# Substitutions in a minibinder against a DUF4276 domain-containing protein

The target was a DUF4276 domain-containing protein from Bacteroidota.

Target sequence: MIQLYVGLIAEGTSDYLFLQPIIEKTLLTIAYECKGQVDIDVKKIECDKGSGFTDYVLNAAKTVKENFITMLIVHADADAGTAEHTYSYKINSAKVLLEQQNERDFCKNLIAIVPIQETESWMLADKNLFIEAVGTKKNESELNINGHPETFNNPKERIENAIRIGRCNMPKKLKNSLKITDLYSYLGQAMKVENLLSFKSYQDFNQNVRRELVKLNLLPENK

Starting minibinder: DFSKRDFVDVYREDLEEYSSLSDEELREEIERNLREFIEGVYVKSVRREGDRVKARAAIKDKRLKRLFRRGIREITLFFKSPGGRTIRYEVEIE

A model of the two together, with the target as the first chain:
Amino acid sequence: MIQLYVGLIAEGTSDYLFLQPIIEKTLLTIAYECKGQVDIDVKKIECDKGSGFTDYVLNAAKTVKENFITMLIVHADADAGTAEHTYSYKINSAKVLLEQQNERDFCKNLIAIVPIQETESWMLADKNLFIEAVGTKKNESELNINGHPETFNNPKERIENAIRIGRCNMPKKLKNSLKITDLYSYLGQAMKVENLLSFKSYQDFNQNVRRELVKLNLLPENK
Amino acid sequence: DFSKRDFVDVYREDLEEYSSLSDEELREEIERNLREFIEGVYVKSVRREGDRVKARAAIKDKRLKRLFRRGIREITLFFKSPGGRTIRYEVEIE
Repeated sequence: MIQLYVGLIAEGTSDYLFLQPIIEKTLLTIAYECKGQVDIDVKKIECDKGSGFTDYVLNAAKTVKENFITMLIVHADADAGTAEHTYSYKINSAKVLLEQQNERDFCKNLIAIVPIQETESWMLADKNLFIEAVGTKKNESELNINGHPETFNNPKERIENAIRIGRCNMPKKLKNSLKITDLYSYLGQAMKVENLLSFKSYQDFNQNVRRELVKLNLLPENK
Repeated sequence: DFSKRDFVDVYREDLEEYSSLSDEELREEIERNLREFIEGVYVKSVRREGDRVKARAAIKDKRLKRLFRRGIREITLFFKSPGGRTIRYEVEIE
């Protein structure tokens, strides 16, 4: 049994609540392809965030190494229609500085998870699951969530509006009883990752995981 | 001085590139690799067990002891062999 610990840092609590279950399911799926029996445990990393994303990554990589954790997943939103800028100016910039650190004190197995445009787009990957969670009979078009969520300019606002629209005919007490903050953990836990396979940003995350596992000799090359 | 709770079992694949090492050379190789990441480690003994090498090691590393106090019973460390292959050491308590 190979016990693999994977650290996670993210911008905010909502990102952890949604992404951690998604990451766990993704890693479990990939673990079945690994050499030997691999047990994976994802750990939220507590560390000083410092004065920016790079400081946060370096501090997390040090904390991860001090706790004998093998890989570090770092979350950053794309904040655009593509993830290119976030990879170029946040992820790769942090990787360059991390590469300059010694391997004894810093984890260098860094995996980026960069939702397009933000985490909330992935929350709409299963439209039926979302509609059931809102508790409405309205369809995607009526909720203004039709189309691919990676094309939405403001997925969080889209979800908030969908909740409001979907519950608009309920008594006031019931109408206001559901907030987007109630959905992060539930949707993350209930989502089947197969619904994310059409998401470019999820495909990139999946590839990032596989590349690091190949480096660790846990996956065969060319997978 | 080491107490009973200071000992761990360490497992690694019995790789062909290490097959020519004597038991003492193998002990030293495993100890050297472990010292890259674990403080105060001393490998007491090694033996080949089927397709694995088992080592009994004493440790003093406060970070690792803290993990064991939290209930973590196993970690995996990854090292480069002389042939450039990434290999793993499975460190177990109990």

All structures and binding outcomes described here were computed, and none was measured.

## Round 1: p.Thr76Asn

The substitution p.Thr76Asn, in binder strand 4, greatly reduced predicted binding relative to the starting design. Thr76 had rested against target Ile2 and hydrogen-bonded to the backbone of target Gln3. Asparagine lacks threonine's strand-favoring branch, which may have mattered in this background, but the variant could not be placed reliably on the target.

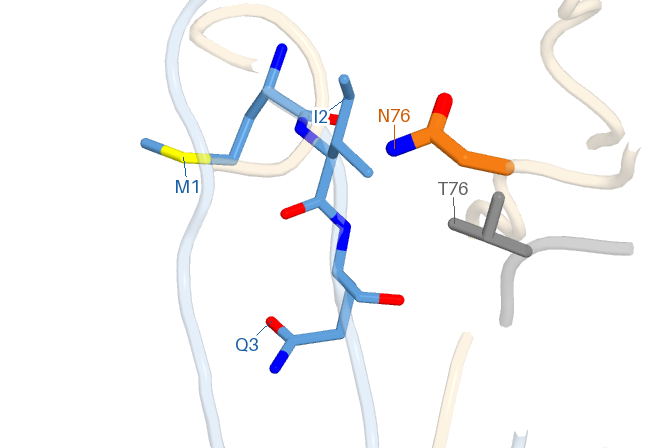
Binder p.Thr76Asn, with the old side chain in gray, the new one in orange, and target Met1, Ile2 and Gln3 in blue. In every panel, a dashed line is a polar contact in that particular model; the text goes by what most predictions agree on, which may be fewer bonds.

## Round 2: p.Phe78Tyr

Predicted affinity was far lower with p.Phe78Tyr, also in strand 4. Binder Phe78 had nestled among target Leu4, Thr70, Leu216 and Leu218. No dependable complex emerged for tyrosine, whose hydroxyl would plausibly be costly to bury in this largely nonpolar patch.

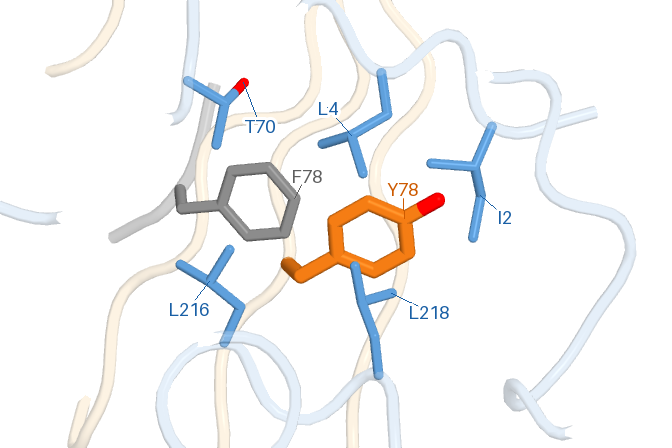
Binder p.Phe78Tyr with target Ile2, Leu4, Thr70, Leu216 and Leu218.

## Round 3: p.Glu36Asp

In helix 2, p.Glu36Asp left predicted binding essentially unchanged, so the starting design remained the current lead. Binder Glu36 had only grazed target Arg104, whereas Asp36 hydrogen-bonded to it through its own backbone. Such a bond needs no particular side chain, perhaps explaining why shortening the acid mattered little.

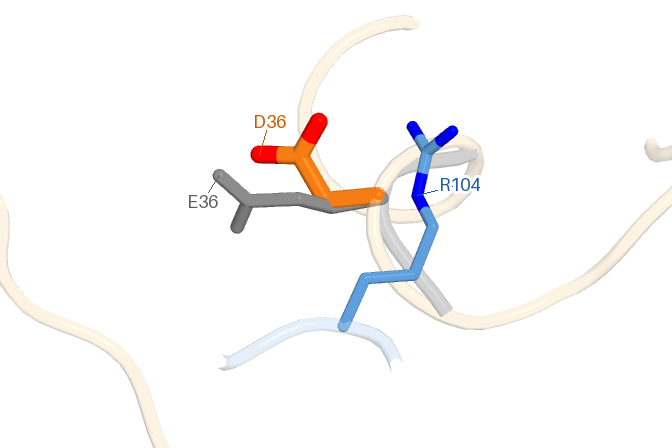
Binder p.Glu36Asp with target Arg104.

## Round 4: p.Arg63Thr and p.Thr86Asn

Together, p.Arg63Thr in helix 3 and p.Thr86Asn in strand 5 sharply reduced predicted binding. Binder Arg63 had lain against target Glu66 and Phe68. Binder Thr86 had touched target Leu216 and formed hydrogen bonds to the Lys215 backbone and, through its own backbone, to Asn217. The variant's placement was uncertain, and either substitution could have been responsible.

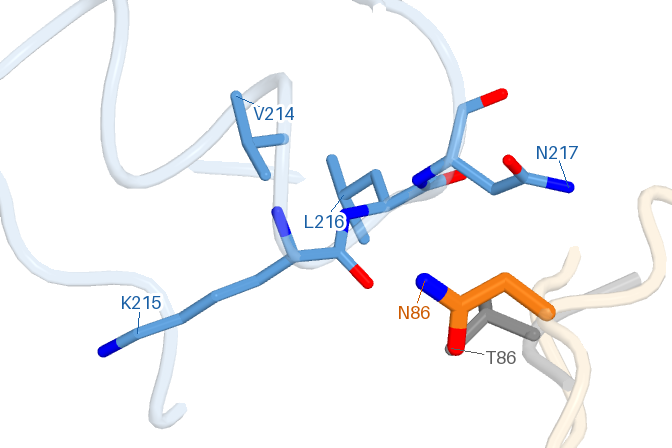
Binder p.Thr86Asn with target Val214, Lys215, Leu216 and Asn217.

## Round 5: p.Ile75Leu

The strand 4 substitution p.Ile75Leu gave a much lower predicted affinity. Binder Ile75 had contacted target Phe68, while the variant had no well-defined binding mode. Because leucine is similarly hydrophobic, isoleucine's shape or strand preference probably counted.

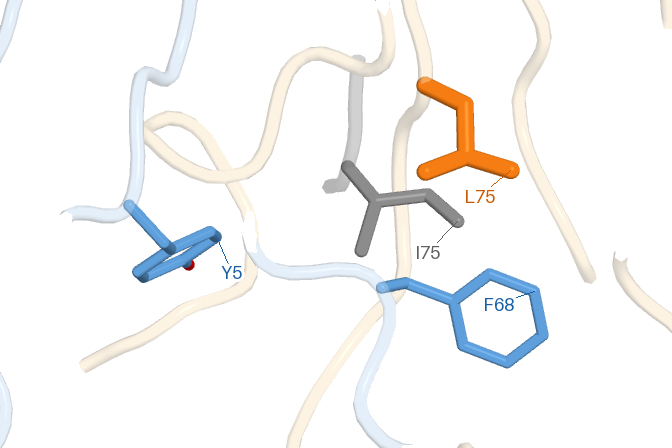
Binder p.Ile75Leu with target Tyr5 and Phe68.

## Round 6: p.Phe37Gln

Predicted affinity was higher with p.Phe37Gln in helix 2, and this variant became the current lead. Binder Phe37 had leaned on target Lys65, whereas Gln37 only brushed target Lys65, Phe68 and Arg104. A polar amide may suit these charged surroundings better than an aromatic ring, although such light contacts did not themselves explain the gain.

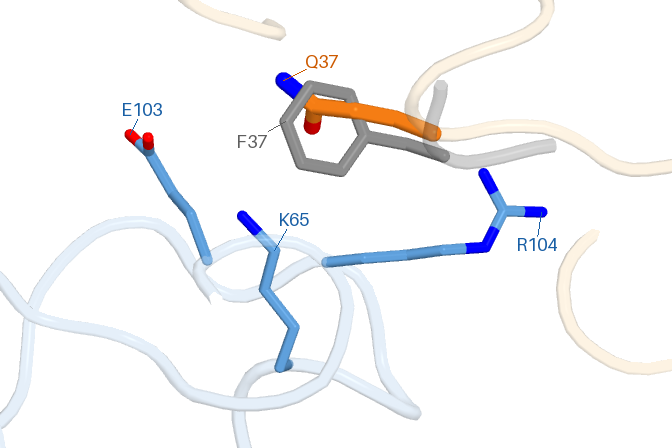
Binder p.Phe37Gln with target Lys65, Glu103 and Arg104.

## Round 7: p.Arg88His

With p.Arg88His in strand 5, predicted affinity was far lower than for the current lead. Binder Arg88 had packed against target Ile2. The shorter, more rigid histidine may have been unable to do the same, but its complex was too uncertain to tell.

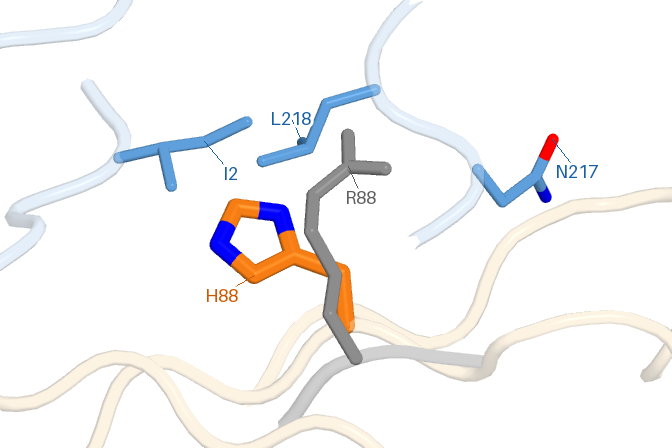
Binder p.Arg88His with target Ile2, Asn217 and Leu218.

## Round 8: p.Asp61Leu and p.Ile75Thr

Combining p.Asp61Leu in a loop with p.Ile75Thr in strand 4 greatly reduced predicted binding. Target Phe68 had been contacted lightly by binder Asp61 and more fully by Ile75; the variant's contacts could not be assigned with confidence. Threonine keeps isoleucine's branching but is smaller and more polar, which could weaken that packing, though its effect was not separated from that of Leu61.

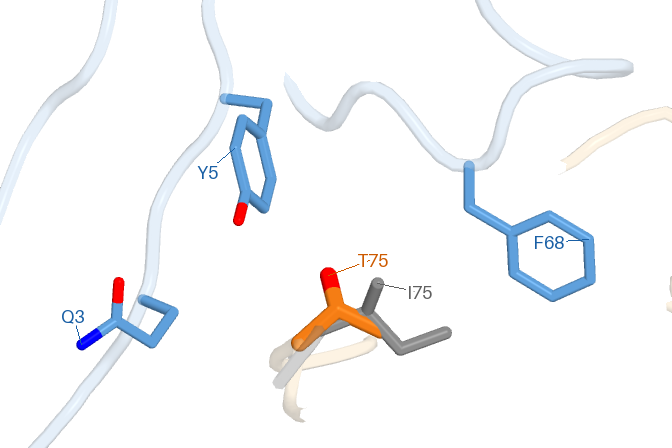
Binder p.Ile75Thr with target Gln3, Tyr5 and Phe68.

## Round 9: p.Arg12Leu and p.Thr76Asn

Together, p.Arg12Leu in strand 1 and p.Thr76Asn in strand 4 improved predicted binding, and both were carried forward. Binder position 12 made no persistent target contact before or after. Asn76 kept the hydrogen bond to the target Gln3 backbone and lay against Leu4 instead of Ile2.

Elsewhere, binder Gln37 gained a hydrogen bond to target Lys65, and binder Arg63 gained one to the target Arg104 backbone. Binder Ile72 lost contact with target Tyr5, and binder Glu36 approached the like-charged target Glu103. Asn76 alone had fared badly in round 1, so its effect apparently depended on Leu12, Gln37 or both. Neither new substitution could be credited individually.

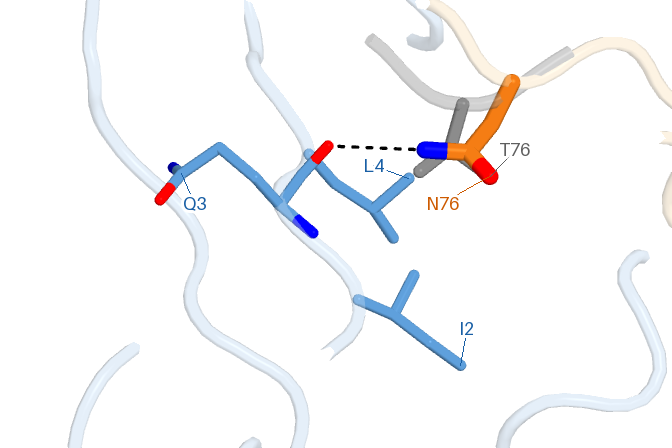
Binder p.Thr76Asn with target Ile2, Gln3 and Leu4.

## Round 10: p.Leu67Glu

Predicted binding was severely reduced by p.Leu67Glu in helix 3. Binder Leu67 had sat against target Asn67 and Phe68. The variant yielded no trustworthy arrangement, possibly because a carboxylate is a poor replacement for a hydrocarbon beside an aromatic ring.

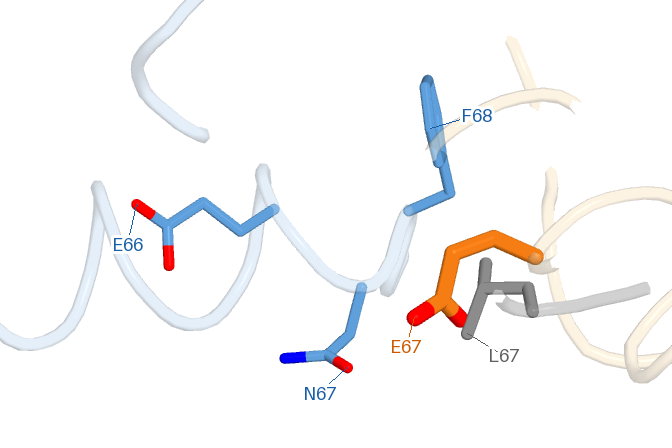
Binder p.Leu67Glu with target Glu66, Asn67 and Phe68.

## Round 11: p.Phe68Lys

Replacing the binder's own Phe68 in helix 3, p.Phe68Lys gave a higher predicted affinity and joined the current lead. Neither side chain consistently touched the target. The only new interaction placed binder Glu39 near the like-charged target Asp105, so the contacts did not explain the gain. Lysine may simply have suited the binder's surface better.

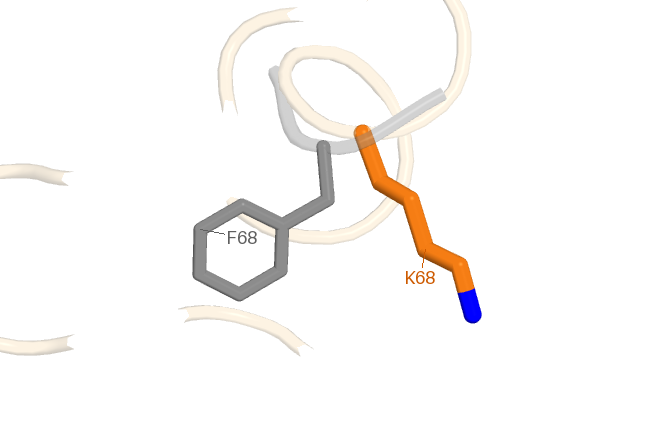
Binder p.Phe68Lys, with no target residue near enough to be drawn.

## Round 12: p.Phe78Lys

In strand 4, p.Phe78Lys made predicted affinity far lower. It removed the ring that had met target Leu4, Thr70, Leu216 and Leu218, and the resulting complex was poorly defined. As with tyrosine, a polar group appeared ill suited to this leucine-rich patch.

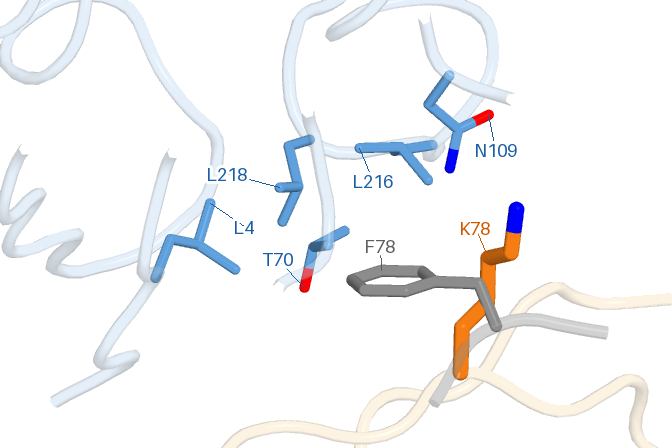
Binder p.Phe78Lys with target Leu4, Thr70, Asn109, Leu216 and Leu218.

## Round 13: p.Arg70Glu

Predicted binding was about the same after p.Arg70Glu in helix 3, and the substitution was not retained. Binder Arg70 had hydrogen-bonded to target Asn67, whereas Glu70 made no lasting contact. Binder Arg66 may have compensated, since it gained hydrogen bonds to target Asn67 and the Glu66 backbone.

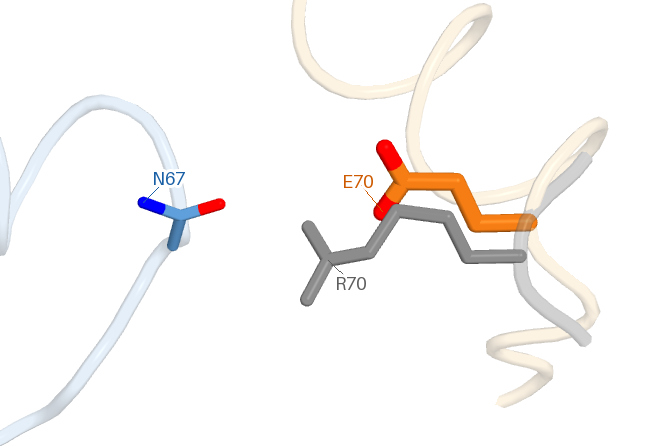
Binder p.Arg70Glu with target Asn67.

## Round 14: p.Arg63Gln

The helix 3 substitution p.Arg63Gln strongly reduced predicted binding. Binder Gln63 still lay against target Glu66 and Phe68 but lacked arginine's hydrogen bond to the target Arg104 backbone. Also lost were the bond from the binder Arg35 backbone to target Arg104, the packing of binder Gln37 against target Lys65, and the like-charge approach of binder Glu39 to target Asp105. Arginine's reach may therefore have helped seat the binder across both target loops.

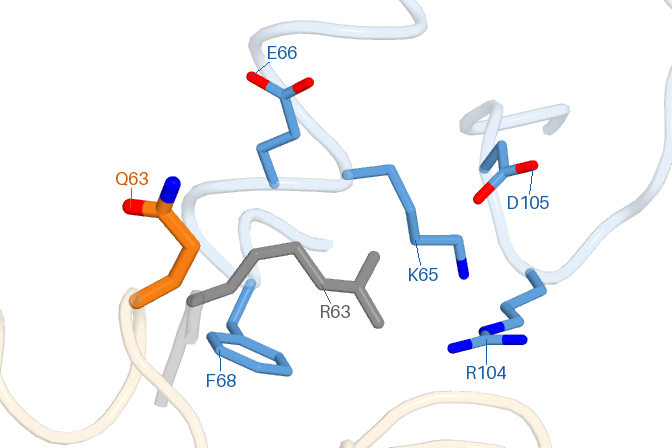
Binder p.Arg63Gln with target Lys65, Glu66, Phe68, Arg104 and Asp105.

## Round 15: p.Asn76Val

Predicted affinity was lower with p.Asn76Val in strand 4, and the current lead stood. Binder Val76 preserved the contact with target Leu4 but lost the hydrogen bond to the Gln3 backbone. Both threonine and asparagine had supplied that bond, suggesting that packing alone could not replace it.

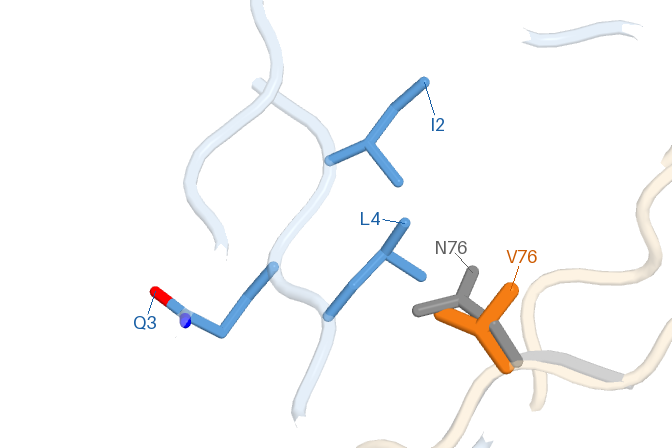
Binder p.Asn76Val with target Ile2, Gln3 and Leu4.

## The design with p.Arg12Leu, p.Phe37Gln, p.Phe68Lys and p.Thr76Asn

The round 11 variant ranked highest in the series, with a confidently modelled interface and a predicted affinity far higher than that of the starting design.

Final sequence: DFSKRDFVDVYLEDLEEYSSLSDEELREEIERNLREQIEGVYVKSVRREGDRVKARAAIKDKRLKRLKRRGIREINLFFKSPGGRTIRYEVEIE

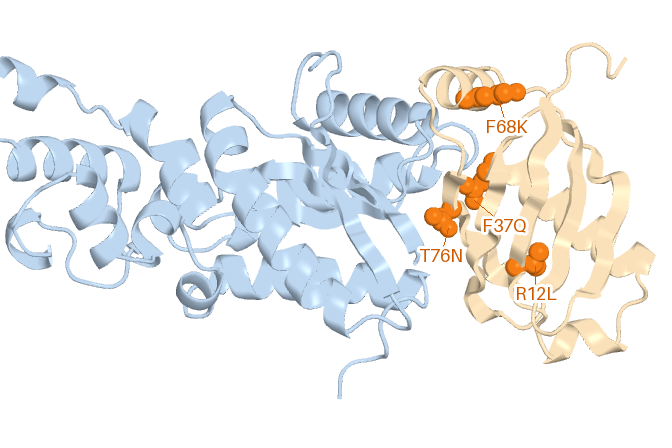
The whole final complex, with the target in pale blue, the binder in pale orange and side chains differing from the start as orange spheres.

## What the predictions favored

The predictions favored nonpolar side chains at two target patches. Binder Phe78 covered the patch around target Leu4, Leu216 and Leu218, while binder Ile75 and Leu67, with the untested Ile38, Leu64 and Leu77, surrounded target Phe68.

Around these patches, the preferred binder had a long arginine at 63 reaching the target Arg104 backbone, another at 88 against target Ile2, and a polar glutamine at 37 beside target Lys65. Position 76 favored a side chain able to hydrogen-bond to the target Gln3 backbone, with asparagine suitable only in the later background. Binder Thr86 bonded to the target Lys215–Asn217 segment but was never varied alone.

The predictions argued against polar or charged groups at binder position 78, an acid at 67, shorter side chains at 63 and 88, and even the conservative exchange of Ile75 for leucine.